Mutating a nanobody against an archaeal zinc ribbon protein

The target is a putative zinc ribbon domain-containing protein from Archaea.

Target sequence: MEGNPCESCNRPMHSEKNHGGGFAGNPYCDFCTDGDGNLNSFEEIRKGMVDFAVSRDDIGTREAQEVANQHLRKMPAWRHLYEAE

Starting nanobody binder, numbered sequentially rather than by an antibody scheme: QVQLQESGGGLVQAGGSLRLSCAASGNISTLHAMGWYRQAPGKERELVASITKNGRTDYADSVKGRFTISRDNAKNTVYLQMNSLKPEDTAVYYCAARLVGVGYYDDDDEKAYAYWGQGTQVTVSS

All structures and binding effects here are computed predictions that would need confirming by experiment.

Binder Gly101, in the CDR3 loop, makes a backbone-to-backbone hydrogen bond with target Phe31, while binder Gly103 grazes target Cys9 and Arg11. Does G101N/G103A push affinity up or down from the starting design?

Prediction: Down, by a lot. The variant has no reliable bound pose. The loop may need glycine's small size or backbone freedom, though either mutation could be responsible. The starting design remains the reference, meaning the best design so far.

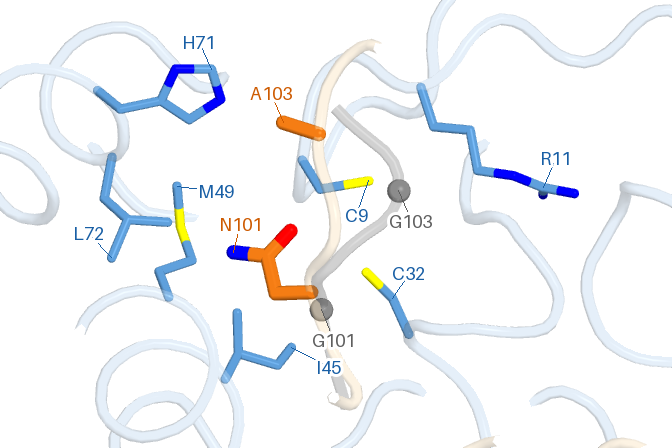
G101N/G103A near target Cys9, Arg11 and Cys32, with old side chains gray, new ones orange and target residues blue. Here and below, any dashes link polar atoms that lie close in one sampled model; the text follows the consensus of the predictions, so the two can differ.

Binder Asp106 brushes target Pro12 and His14, and the backbone of binder Lys111 hydrogen-bonds to target Arg56. Does D106Y/K111R damage binding?

Prediction: It doesn't; binding improves. Tyr106 rests against Pro12 and His14, while Arg111 keeps the backbone bond. The aromatic ring's broader contact is a plausible cause, but neither mutation is tested alone. Both enter the reference.

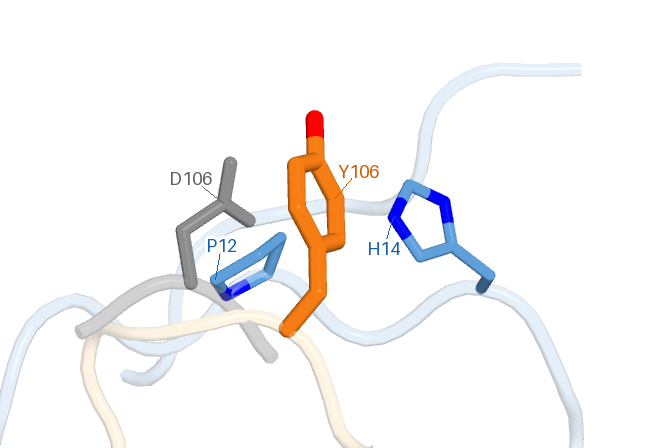
D106Y beside target Pro12 and His14.

Binder Ala33 sits against target Phe31, and binder Ala114 against target Phe52. Does A33L/A114P gain or lose affinity?

Prediction: It loses affinity. No dependable pose emerges, so contacts cannot show whether the larger leucine, the rigid proline or their combination is responsible. The pair is dropped.

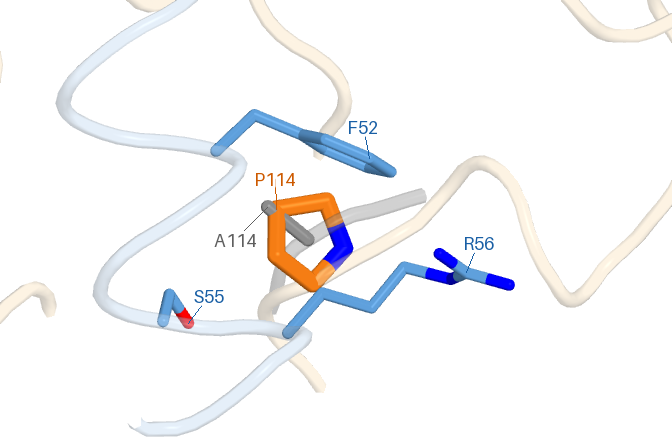
A114P with target Phe52, Ser55 and Arg56.

Binder Gly101 pairs its backbone with that of target Phe31. Can G101R out-bind the reference?

Prediction: No, it falls far short. The binder cannot be placed with confidence. Where two backbones approach this closely, there is probably little room for a side chain.

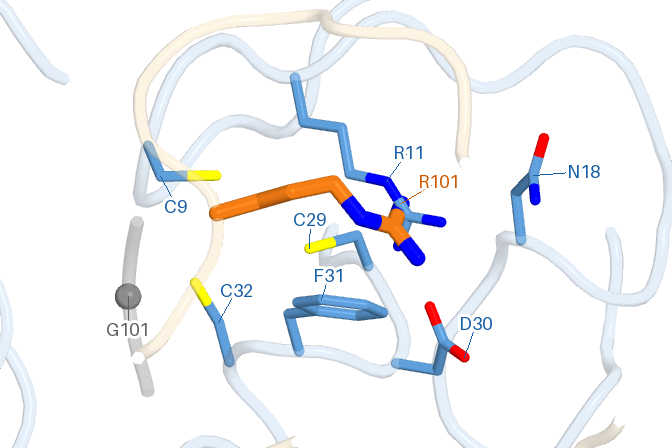
G101R laid onto the reference's pose, near target Asp30, Phe31 and Cys32.

Binder Ala114 touches the ring of target Phe52. What happens when the binder carries A114P alone?

Prediction: Binding probably stays level. Pro114 meets the same ring, so one small nonpolar contact seems to replace another. The reference keeps alanine.

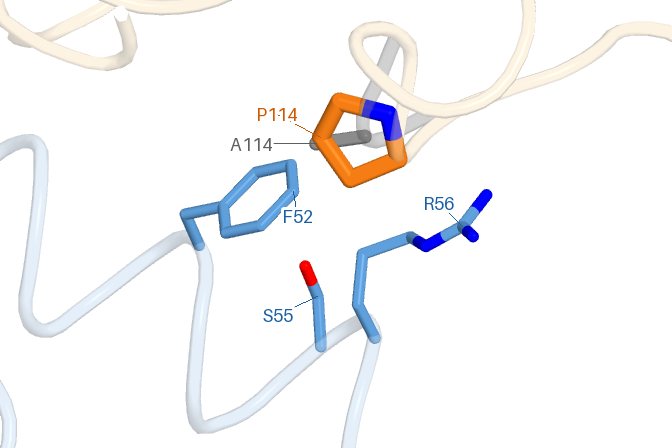
A114P beside target Phe52, Ser55 and Arg56.

Binder Leu99 lies against Gly48, Asp51 and Phe52 on a target helix. What does L99P mean for binding?

Prediction: Decline. The drop is large, and no convincing pose remains. Proline lacks leucine's reach and restricts the backbone, so it may both remove packing and distort CDR3. Leucine stays.

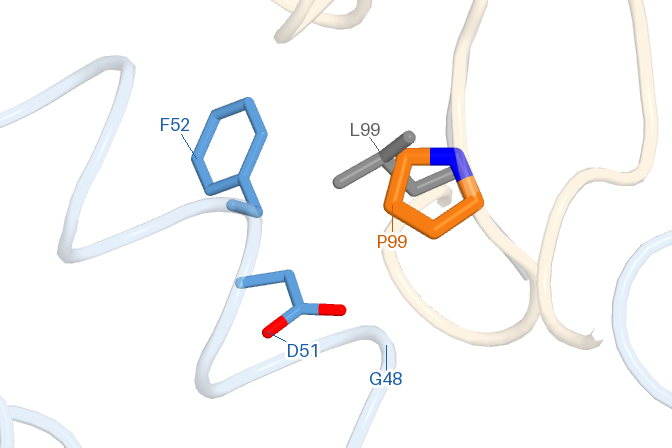
L99P with target Gly48, Asp51 and Phe52.

Binder Leu31, in CDR1, has no consistent contact with the target. Does L31I move affinity up or down?

Prediction: Up. Ile31 makes no steady contact either, so contacts don't explain the gain. Its branching near the backbone might help shape the loop. L31I joins the reference.

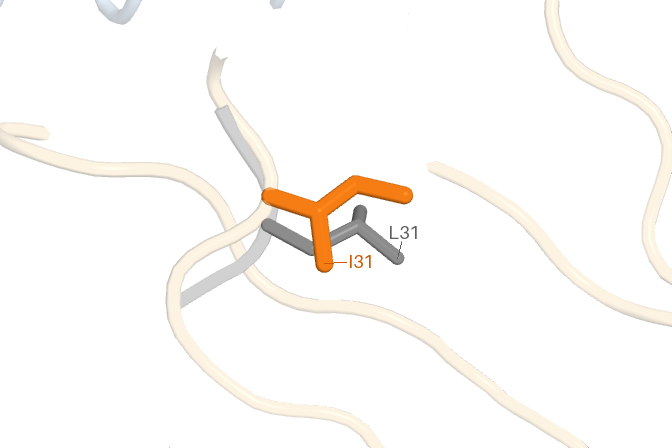
L31I, with no target residue close enough to draw.

In this new reference, binder Ala114 still leans on target Phe52. Does A114P harm binding here?

Prediction: It does; binding suffers badly. Pro114 still meets Phe52, leaving the loss unexplained by contacts. The same mutation is neutral alongside binder Leu31, which suggests that tolerance for proline depends on the rest of the binder. Alanine stays.

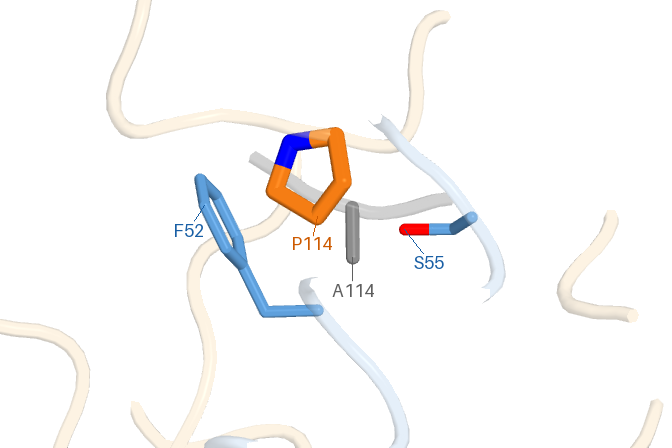
A114P next to target Phe52 and Ser55.

Binder Gly101 retains its backbone hydrogen bond to target Phe31. Does G101N by itself gain or lose affinity?

Prediction: It loses a great deal. Again there is no trustworthy pose. With asparagine and arginine both faring poorly, this position probably needs the compactness or flexibility of glycine, which is kept.

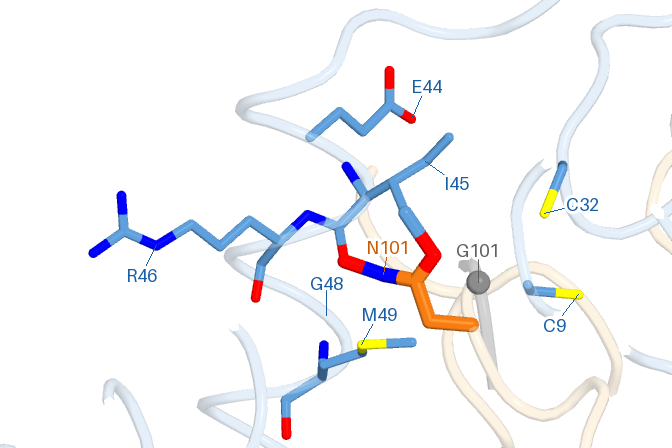
G101N among target Cys9, Cys32, Ile45 and Met49.

Binder Thr30 nestles against target Lys47, Gly48 and Asp51, and hydrogen-bonds to that aspartate. Can T30V bind more tightly than the reference?

Prediction: No, it falls far behind. Val30 keeps only the Lys47 contact, and binder Ala33 loses its packing against target Phe31. Binder Arg98 also moves away from the like-charged target Arg11. Valine resembles threonine in shape but has no hydroxyl, so the missing hydrogen bond is the likely cause.

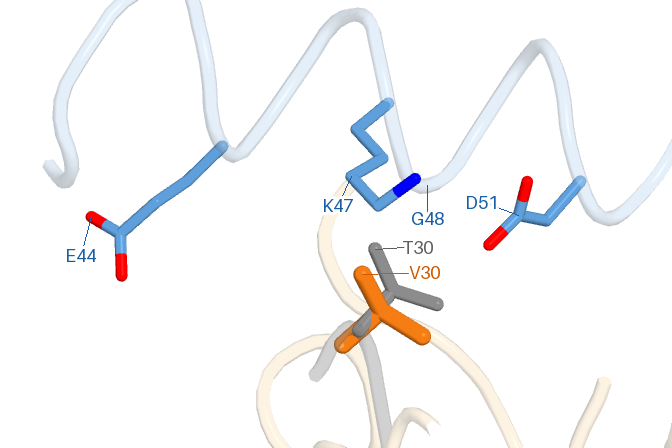
T30V with target Glu44, Lys47, Gly48 and Asp51.

Binder Ser29 only skims target Lys47. What happens to binding with S29Y?

Prediction: It probably deteriorates sharply. The variant has no well-defined pose to explain why, though a bulky ring may not fit at this edge of the interface. Serine is retained.

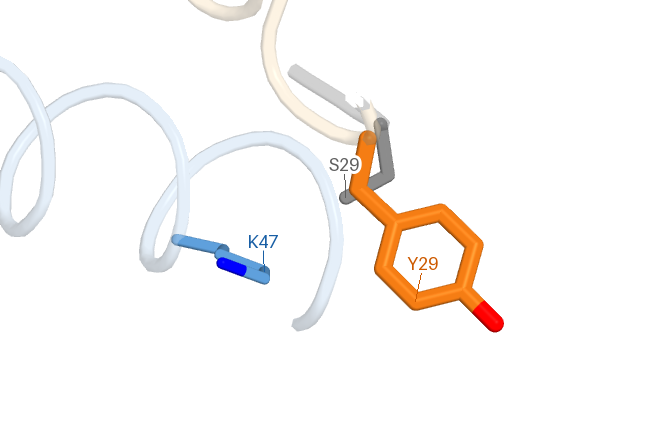
S29Y laid onto the reference's pose, beside target Lys47.

Binder Ala33 offers a single methyl group to target Phe31. What verdict describes the effect of A33L alone?

Prediction: Improvement. Leu33 contacts the same ring and probably fills the space beside it more fully. The earlier variant with this leucine also has binder Pro114 and Leu31, so its loss is a poor guide to A33L here. The mutation is carried forward.

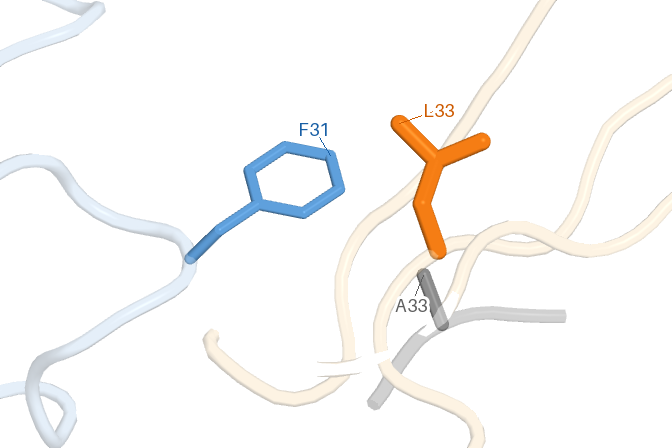
A33L beside target Phe31.

The binder's Arg56, in CDR2, touches target Gly21 and hydrogen-bonds to its backbone. Does R56Q send affinity up or down?

Prediction: Up. Gln56 bonds to the backbone of target Lys17 and lies against both Lys17 and Asp30. Binder His32 gains a hydrogen bond to Asp30, and binder His32 and Thr52 both settle against it. The shorter, neutral side chain may let this polar cluster close up, apparently outweighing a lost salt bridge between binder Lys53 and target Glu44. This variant becomes the reference.

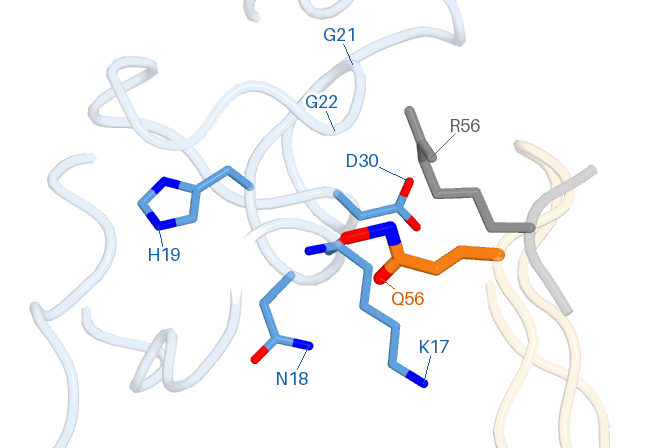
R56Q with target Lys17, Gly21 and Asp30.

Binder Leu33 now rests on target Phe31. Does L33F weaken binding?

Prediction: It does, severely. Phe33 still touches Phe31, but binder His32 and Thr52 lose hydrogen bonds to target Asp30, and His32 loses its packing there. Leucine seems to fill a space that alanine underfills and phenylalanine crowds, and it stays.

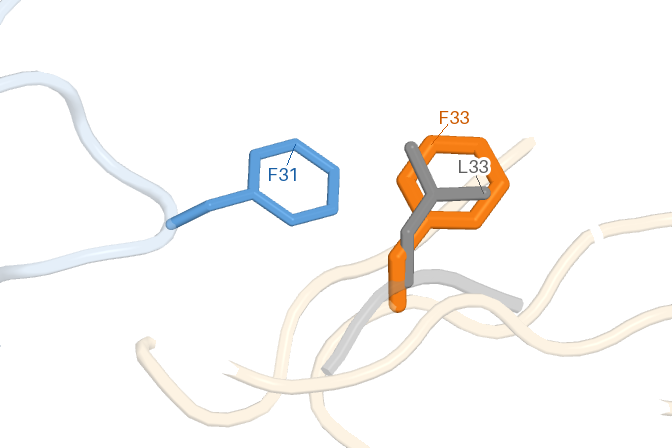
L33F next to target Phe31.

Binder Tyr104 lies against target Met49, Phe52 and His71. Does Y104P gain or lose affinity?

Prediction: It loses affinity. Pro104 leaves that patch and only grazes target Cys9 and Asn10. Binder Asp107 gains a hydrogen bond to target Asn18, but binder His32 and Thr52 again lose bonds to target Asp30. Removing the ring probably costs packing and shifts the binder. Tyrosine is kept.

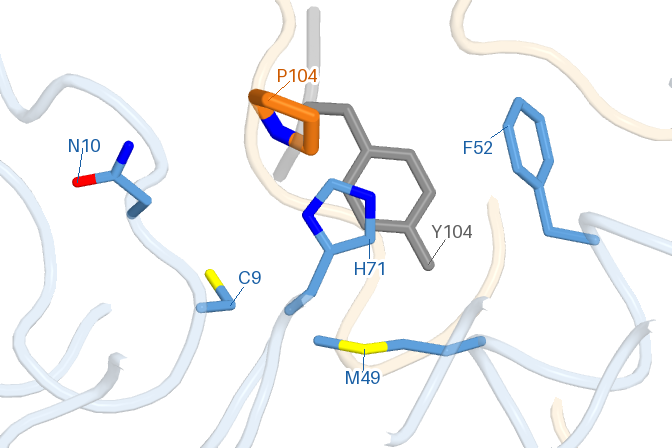
Y104P with target Cys9, Asn10, Met49, Phe52 and His71.

Binder Asp107 forms a salt bridge with target Arg11. Can D107E out-bind the reference?

Prediction: No, it ties. Glu107 keeps the bridge, suggesting that charge matters more than length here. Binder Tyr106 and Ala114 lose their packing against target Pro12 and Phe52, respectively, at no clear net cost. The reference is unchanged.

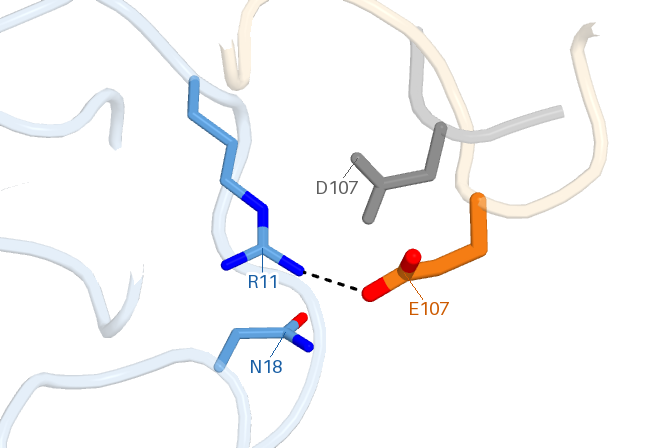
D107E near target Arg11 and Asn18.

The best design overall carries L31I/A33L/R56Q/D106Y/K111R. It has a confidently modelled interface and is predicted to bind far better than the starting nanobody.

Final sequence: QVQLQESGGGLVQAGGSLRLSCAASGNISTIHLMGWYRQAPGKERELVASITKNGQTDYADSVKGRFTISRDNAKNTVYLQMNSLKPEDTAVYYCAARLVGVGYYYDDDERAYAYWGQGTQVTVSS

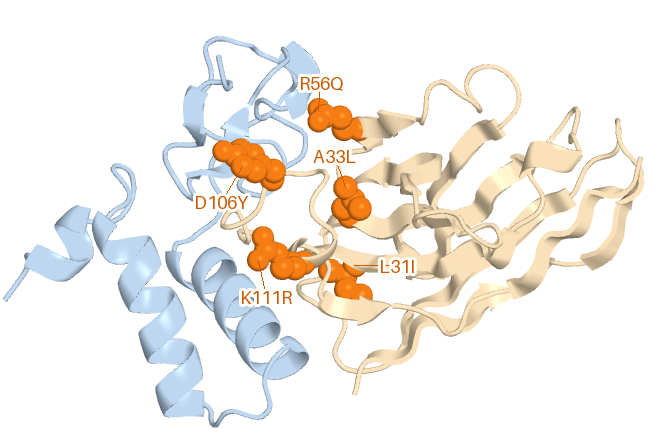
The final complex, with the target pale blue, the binder pale orange and the side chains that differ from the start as orange spheres.

The predictions favor a binder that covers the target's Phe31 and Phe52 with well-fitted, largely nonpolar side chains. Leucine at binder position 33 suits Phe31, while binder Leu99 and Tyr104, alongside Val102, Tyr105 and Ala114, cover the surface around Phe52. Binder Gly101 supplies the close backbone pairing with Phe31. Binder Tyr106 adds packing against target Pro12, though its benefit is seen only together with Arg111, and isoleucine is preferred at binder position 31 without any steady contact.

For the polar contacts, the predictions favor a hydroxyl at binder position 30 for target Asp51, and a neutral glutamine at binder position 56 that joins His32, Thr52 and Asn54 around target Asp30. Either acidic residue at binder position 107 pairs with target Arg11. They argue against replacing the binder's Gly101, placing large rings at its positions 29 or 33, and putting proline at 99 or 104. Proline at 114 is at best neutral and can be very costly.